The target is YczG, a helix-turn-helix transcriptional regulator from Actinomycetes. Its site combines several helices with neighbouring loops and strands, and the binder is a 117-residue nanobody.

Target sequence: MSDDRHPATEDLRLRKVLAALADPVRLTMVRALAALDESPCVELHHTAGLTISQPTFSHHQKVLREAGILRERVHGAQRIISLRTEDLDACFPGLLKAVLATPEDLV

Starting nanobody: EVQLVESGGGLVQPGRSLTLSCAASGSEDALSRAGWYRQAPGKQRELVAAISSWATFYADSVKGRFTISRDNAKNSIYLQMNSLRPEDTALYYCARLDGRGGSPDYWGQGTQVTVSS

Predicted starting complex, target first:
Amino acid sequence: MSDDRHPATEDLRLRKVLAALADPVRLTMVRALAALDESPCVELHHTAGLTISQPTFSHHQKVLREAGILRERVHGAQRIISLRTEDLDACFPGLLKAVLATPEDLV
Amino acid sequence: EVQLVESGGGLVQPGRSLTLSCAASGSEDALSRAGWYRQAPGKQRELVAAISSWATFYADSVKGRFTISRDNAKNSIYLQMNSLRPEDTALYYCARLDGRGGSPDYWGQGTQVTVSS
């Protein structure tokens, strides 16, 4: 039931969210999830076109999860990840939308 | 009962442009979240571009050259492909992305794009 790996919505902090988004790999992951809605964890690494090791990818996923940006759930044999869009918008109105609306050449 | 029909493929020379179209029927908002995939001979199907109400996403190999767009009035999405290269040769598929787990749940038949001099 309770999953300590995901912060409660009342525990989200702007500085952690901004720090988590200030990395080009994590921004690529967030953009992919925003366009796809959700993704199996193993497929996101491939779909996002990242040329990093699996341990490095898992680190980025952990940073996003601990900041409260992504959610992980089990469905069958797969771990599915998605963005916590409603929680982020409730705590930080318009933040995620502004990040995602940024033109690729300014990222 | 969503049906997706791609069009616009063809044979073109390197450096030229093509626009692919995908029209949906059977649902008014069938392409609210959708993508273009491609499959080259001997390779697995790969995501090329995706679009939702939040964002667009592009594979690294096509960034800056391809643009996905949507026209809600025509219940259609498009893929503008500029500066085509021989490695873009593939069967291109339109897909709806409303399947569980973020997987495509409906596919079109595919339209062939061949880039050759």
């Amino acid at each position: 039931m309770s999953d300590d790996r995901h912060p409660a919505t009342e525990d989200l902090r702007l500085r952690k969210v901004l720090a988590a988004l200030a990395d080009p790999v994590r921004l690529t992951m967030v953009r992919a999830l925003a366009a796809l809605d959700e993704s199996p964890c193993v497929e996101l690494h491939h779909t996002a076109g990242l040329t990093i090791s699996q341990p490095t990818f898992s680190h980025h996923q952990k940073v996003l999860r601990e900041a409260g940006i992504l959610r992980e759930r089990v469905h069958g044999a797969q771990r599915i990840i998605s963005l916590r869009t409603e929680d982020l918008d409730a705590c930080f109105p318009g933040l995620l939308k502004a990040v995602l609306a940024t033109p690729e050449d300014l990222v | 009962e969503v049906q997706l029909v791609e069009s616009g493929g063809g044979l073109v020379q390197p450096g030229r442009s093509l626009t692919l179209s995908c029209a949906a029927s059977g649902s008014e908002d069938a392409l609210s979240r959708a993508g273009w995939y491609r499959q080259a001979p001997g390779k697995q199907r790969e995501l090329v571009a995706a679009i939702s109400s939040w964002a667009t996403f592009y594979a690294d190999s096509v960034k800056g050259r391809f643009t996905i767009s949507r026209d809600n009035a025509k219940n259609s999405i498009y893929l503008q492909m500029n500066s085509l290269r021989p490695e873009d040769t593939a069967l291109y598929y339109c897909a709806r992305l409303d399947g569980r787990g973020g997987s495509p749940d409906y596919w079109g038949q595919g339209t062939q794009v061949t880039v050759s001099s």

All structures and outcomes here are computed predictions, untested by experiment. Numbering is sequential along each chain, without an antibody scheme. Mutations are always in the binder, and each candidate is built on and compared with the best design so far, the parent sequence.

## Candidate 1

Ser52→Leu/Gly101→Leu replaces a CDR2 serine hydrogen-bonded to the backbone of target Ala34 and a CDR3 glycine whose backbone bonds to target Glu38. Predicted binding falls sharply. No reliable pose emerges; leucine's inability to keep serine's hydrogen bond may contribute.

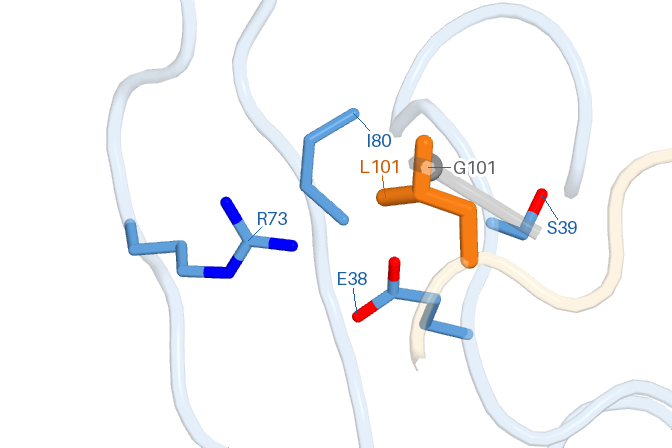
Gly101→Leu laid onto the parent's pose, with the old residue gray, the new orange, and target Glu38, Ser39, Arg73 and Ile80 blue. Here and below, any dashes link polar atoms that lie close in one sampled model; the discussion ignores those that don't recur across predictions.

## Candidate 2

Ala55→Leu/Phe57→Tyr alters CDR2, where the alanine rests on target Ala34 and the phenylalanine on target Ala32 and Ala48. The binder is expected to grip far more loosely. Its placement is uncertain, perhaps because the added bulk crowds the helices.

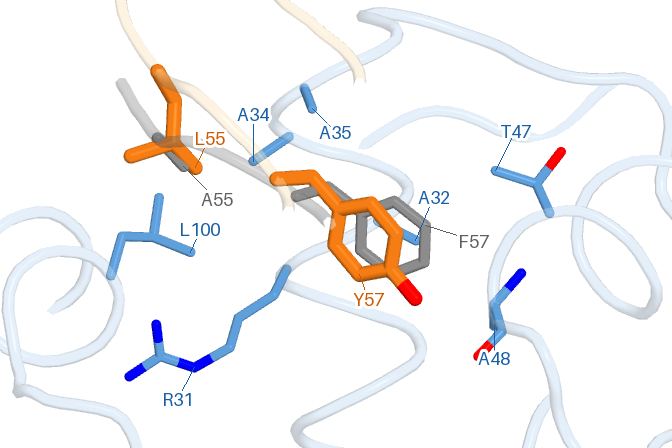
Ala55→Leu/Phe57→Tyr near target Ala32, Ala34 and Ala48.

## Candidate 3

Trp54→Pro/Gly101→Thr removes a CDR2 ring lying against target Thr85, Leu96 and Leu100, and the glycine bonded to target Glu38. The modelled variant engages much less strongly. It finds no dependable pose; proline plausibly sacrifices hydrophobic coverage and distorts the loop.

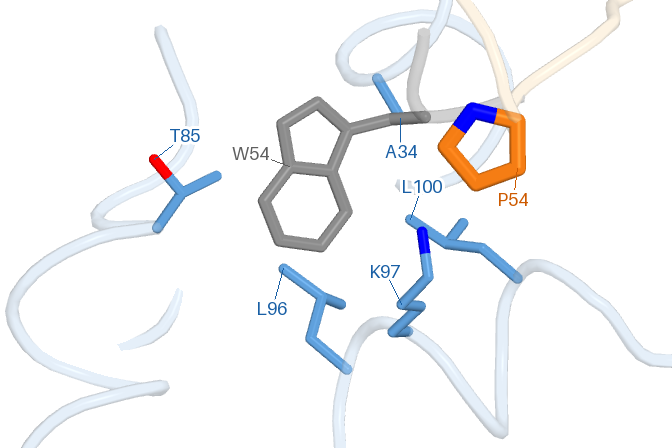
Trp54→Pro laid onto the parent's pose, near target Thr85, Leu96 and Leu100.

## Candidate 4

Ala55→Asp/Leu97→Val changes the alanine on target Ala34 and a CDR3 leucine grazing target Leu36. Per the model, binding drops steeply. The complex is poorly defined, and burying a charge beside Ala34 is one possible cost.

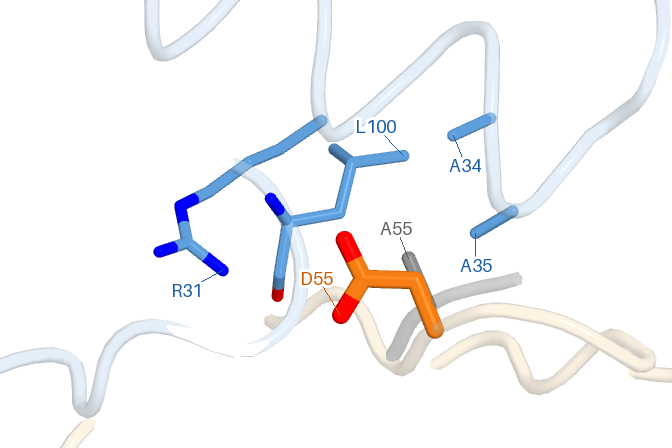
Ala55→Asp laid onto the parent's pose, near target Ala34 and Leu100.

## Candidate 5

Leu97→Ile/Gly102→Ala changes two CDR3 residues that only brush target Leu36, the glycine also skimming target Glu38. The predicted grip tightens, and this becomes the parent sequence. Both new side chains settle against Leu36, although binder Leu47 leaves target Thr47. Better hydrophobic packing probably helps, through either mutation or both.

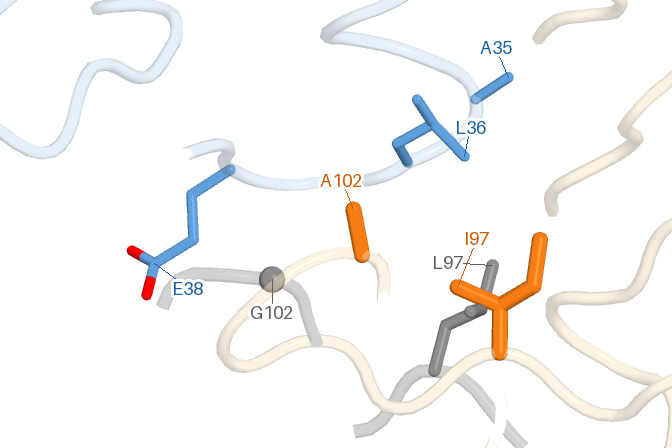
Leu97→Ile/Gly102→Ala near target Ala35, Leu36 and Glu38.

## Candidate 6

Ile51→Val/Phe57→Leu shortens a CDR2 residue scarcely reaching target Ala35 and removes the ring now covering target Arg31, Ala32 and Ala48. The variant is predicted to engage less strongly. Val51 remains marginal, while Leu57 meets target Ala32 and Leu36. New contacts from binder Ser53 to target Lys97 and binder Ala55 to target Ala35 apparently cannot replace the ring's coverage.

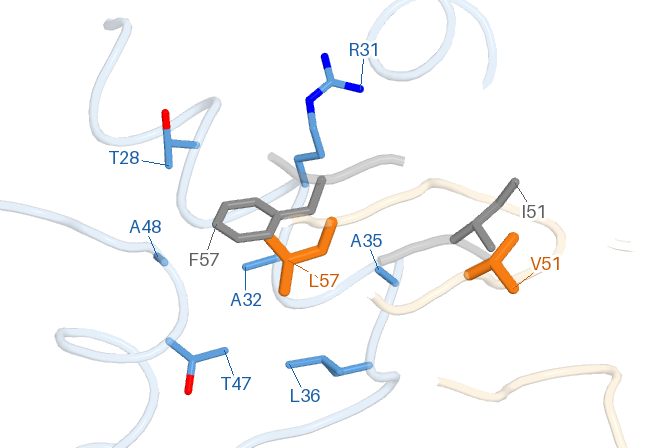
Ile51→Val/Phe57→Leu near target Arg31, Ala32, Ala35, Leu36 and Ala48.

## Candidate 7

Phe57→Leu/Gly99→Leu removes the same ring and enlarges a CDR3 glycine at the fringe of target Leu36, Asp37 and Glu38. Computed binding moves far downward, leaving no trustworthy pose. The larger loss than in candidate 6 suggests that position 99 needs glycine's small size or flexibility.

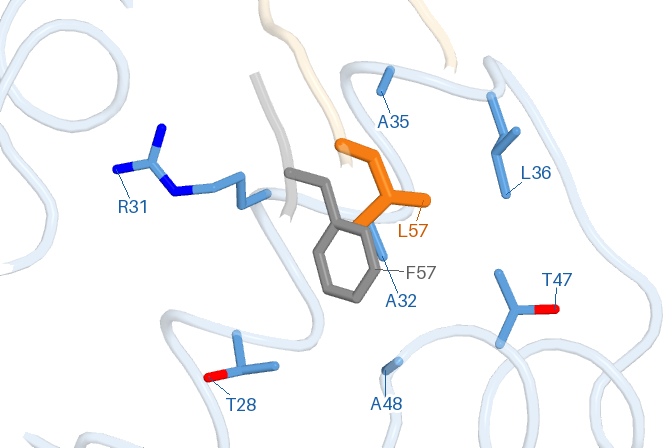
Phe57→Leu near target Arg31, Ala32 and Ala48.

## Candidate 8

Ile97→Leu/Arg100→Gln reverts the isoleucine on target Leu36 and replaces a CDR3 arginine grazing target Glu38. The binder is expected to hold more loosely. Leu97 hardly reaches Leu36, Gln100 only skims target Glu38 and His75, and binder Ala55 loses target Leu100. Isoleucine's branching may fit Leu36 better.

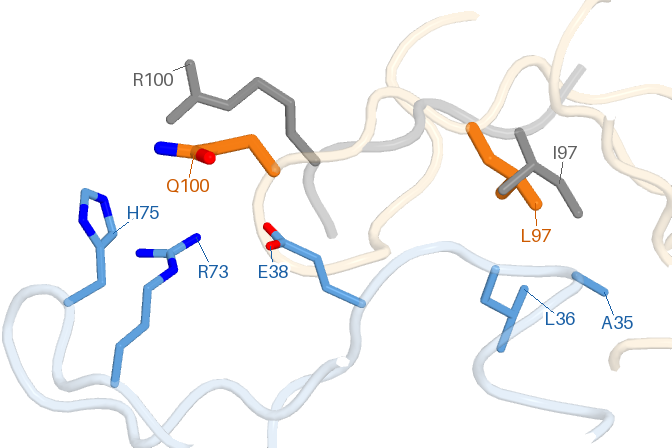
Ile97→Leu/Arg100→Gln near target Leu36, Glu38 and His75.

## Candidate 9

Gly101→Phe/Ser103→Arg changes a glycine now only brushing target Glu38, Pro40 and Glu43, and a CDR3 serine with no lasting contact. The modelled variant engages more strongly and becomes the parent sequence. Phe101 lies against target Pro40, His75 and Ile80, its backbone bonding to Glu38, while Arg103 forms a salt bridge with Glu43. Binder Trp54 also gains a hydrogen bond to the backbone of target Ala34. Both ring burial and charge pairing may contribute.

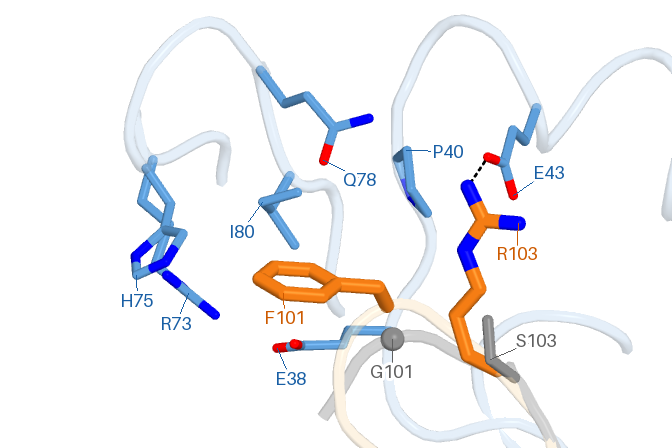
Gly101→Phe/Ser103→Arg near target Pro40, Glu43, His75 and Ile80.

## Candidate 10

Phe57→Tyr/Arg103→Leu adds a hydroxyl to the ring on target Arg31, Ala32 and Ala48 and removes the partner of target Glu43. Predicted binding declines sharply. Tyr57 keeps its packing and bonds to the backbones of target Thr47 and Ala48, but Leu103 makes no stable contact and binder Phe101 leaves target Pro40. The lost salt bridge may matter most, though tyrosine could share the cost.

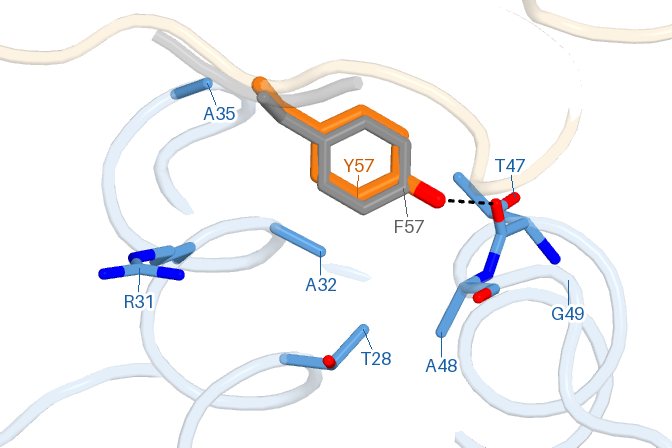
Phe57→Tyr near target Arg31, Ala32, Thr47 and Ala48.

## Candidate 11

Tyr58→Trp/Ala102→Gly enlarges a CDR2 ring resting on target Glu104 and removes a methyl touching target Leu36 and Ser39. The predicted grip is much tighter, making this the parent sequence. Trp58 spans target Arg31, Glu104 and Val107, while Gly102 keeps a backbone hydrogen bond with target Glu38. Binder Trp54 reaches target Leu83 and binder Gly64 bonds to Glu104, although binder Lys63 releases target Thr28. The broader ring is a likely contributor, but glycine may also relax CDR3.

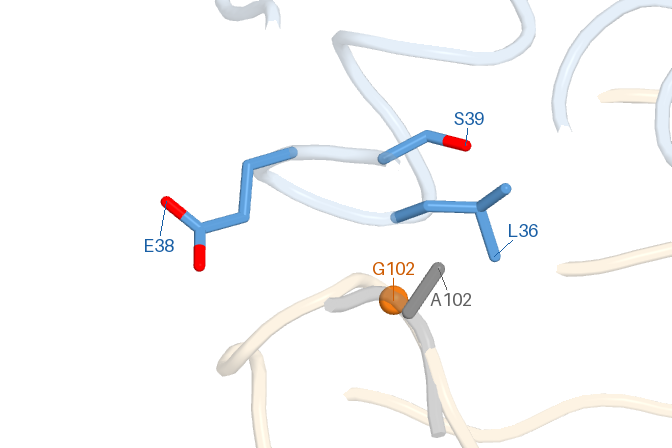
Ala102→Gly near target Leu36, Glu38 and Ser39.

## Candidate 12

Phe101→Asn/Arg103→Asn replaces the ring on target Pro40, His75 and Ile80 and the charge paired with target Glu43. The variant is predicted to engage far less strongly. Both asparagines make only glancing contact, probably because short, neutral amides supply neither hydrophobic surface nor a salt bridge.

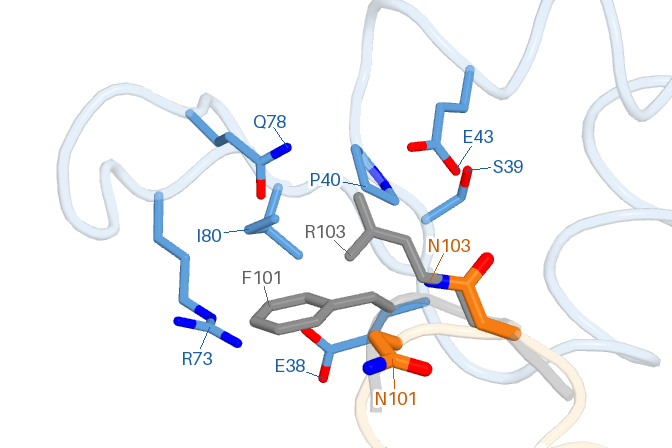
Phe101→Asn/Arg103→Asn near target Pro40, Glu43 and Ile80.

## Candidate 13

Arg33→Lys/Phe101→Thr replaces that same ring and a CDR1 arginine bonded to the backbones of target Ala34 and Ala35. Per the model, binding moves steeply downward. Lys33 trades those bonds for a salt bridge with target Asp37, and Thr101 merely skims the target loop. The new charge pair seems unable to offset both losses.

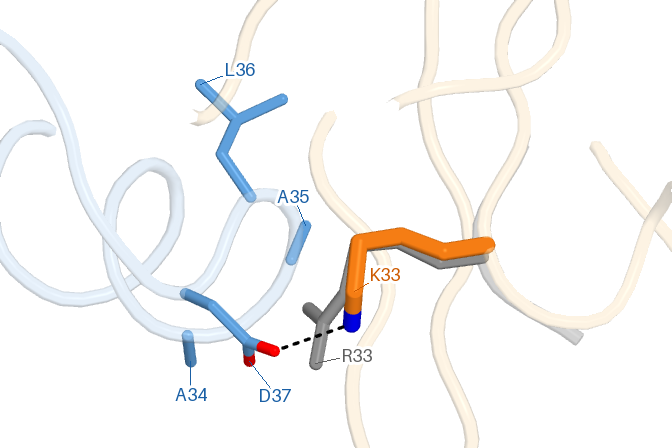
Arg33→Lys near target Ala34, Ala35, Leu36 and Asp37.

## Candidate 14

Trp54→Glu/Thr56→Gln changes the ring covering target Ala34, Leu83, Thr85, Leu96 and Leu100, and a CDR2 threonine grazing target Arg31. The binder is expected to grip more loosely. Glu54 only brushes Ala34 and Leu100, and Gln56 stays peripheral. A carboxylate probably suits this leucine-rich patch poorly.

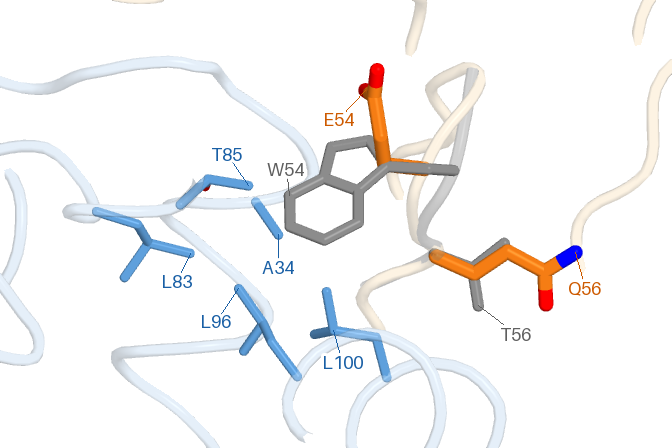
Trp54→Glu/Thr56→Gln near target Ala34, Leu83, Leu96 and Leu100.

## Candidate 15

Arg33→Lys/Ser52→Val changes two residues that hydrogen-bond to the backbone of target Ala34 and touch target Ala35. The modelled variant engages much more weakly, with no reliable placement. Valine lacks a hydroxyl and lysine lacks arginine's forked donor group, so those bonds plausibly fail together.

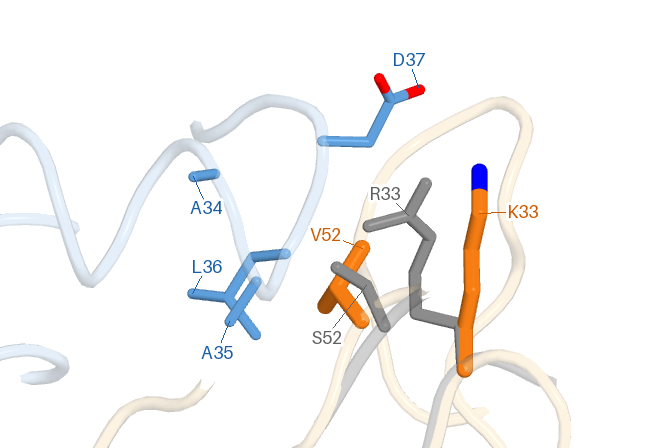
Arg33→Lys/Ser52→Val laid onto the parent's pose, near target Ala34 and Ala35.

## Candidate 16

Trp54→Tyr/Ala55→Ser shrinks the ring on the target's leucine-rich patch and adds a hydroxyl to the alanine against target Ala34 and Leu100. Computed binding decreases. Ser55 bonds to the Ala34 backbone, but Tyr54 retains only Leu100. Tyrosine appears unable to match tryptophan's breadth.

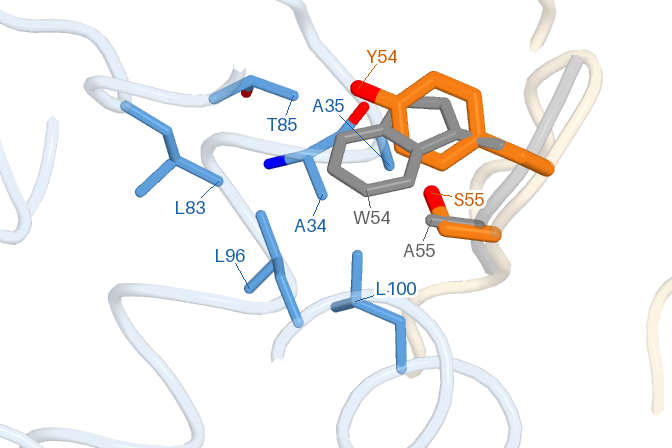
Trp54→Tyr/Ala55→Ser near target Ala34, Leu83, Leu96 and Leu100.

## Candidate 17

Phe57→Val/Trp58→Lys removes adjacent rings that together cover target Arg31, Ala32, Ala48, Glu104 and Val107. The predicted grip loosens. Val57 exchanges Ala48 for target Ala35, Lys58 touches only Glu104, and binder Gly64 loses its hydrogen bond. Reduced aromatic surface is the likely cause.

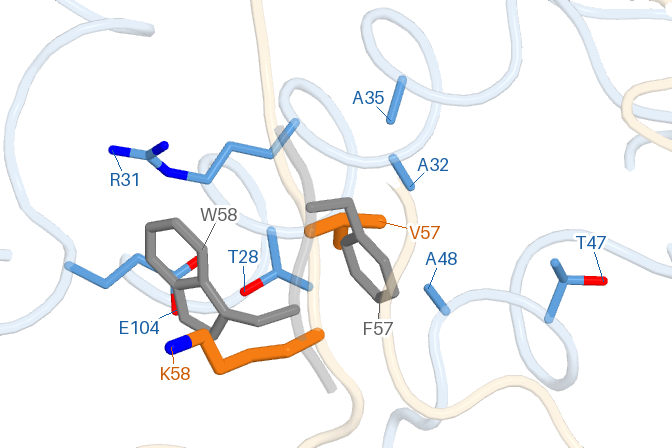
Phe57→Val/Trp58→Lys near target Arg31, Ala32, Ala48 and Glu104.

## Final design

Candidate 11 is the overall best, predicted to bind far better than the start, with a confidently modelled interface. It carries Tyr58→Trp/Leu97→Ile/Gly101→Phe/Ser103→Arg, with position 102 back at glycine.

Final sequence: EVQLVESGGGLVQPGRSLTLSCAASGSEDALSRAGWYRQAPGKQRELVAAISSWATFWADSVKGRFTISRDNAKNSIYLQMNSLRPEDTALYYCARIDGRFGRPDYWGQGTQVTVSS

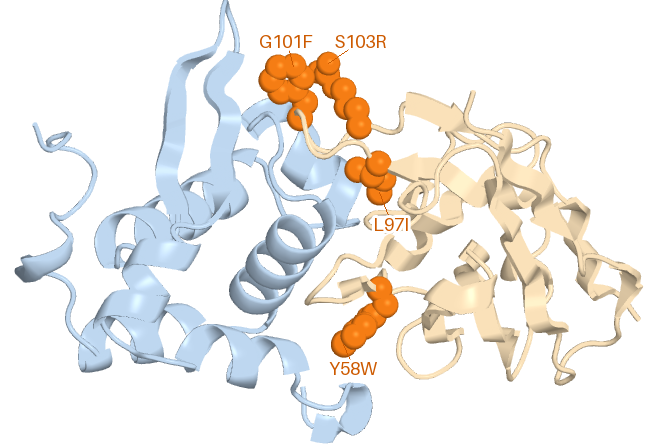
The final complex, with the target pale blue, the binder pale orange and side chains that differ from the start as orange spheres.

## What this target wants

Because mutations come in pairs, individual preferences are inferences. At the centre, the predictions favor hydrogen-bond donors facing the target backbone at Ala34 and Ala35, supplied by binder Arg33, Ser52 and Trp54. Beside them, they favor a small Ala55, and Ile97 against target Leu36.

Around this core they favor broad aromatic side chains: Trp54 on target Leu83, Leu96 and Leu100; Phe57 on target Arg31, Ala32 and Ala48; Trp58 on target Arg31, Glu104 and Val107; and Phe101 on target Pro40, His75 and Ile80. A long, positive Arg103 complements target Glu43, while the CDR3 backbone bonds to target Glu38.

The predictions disfavor smaller or polar replacements for those rings, lysine at binder position 33, added bulk at 52, 55 or 99, and loss of the charge at 103. An extra hydrogen bond or salt bridge does not appear to compensate when established contacts are lost.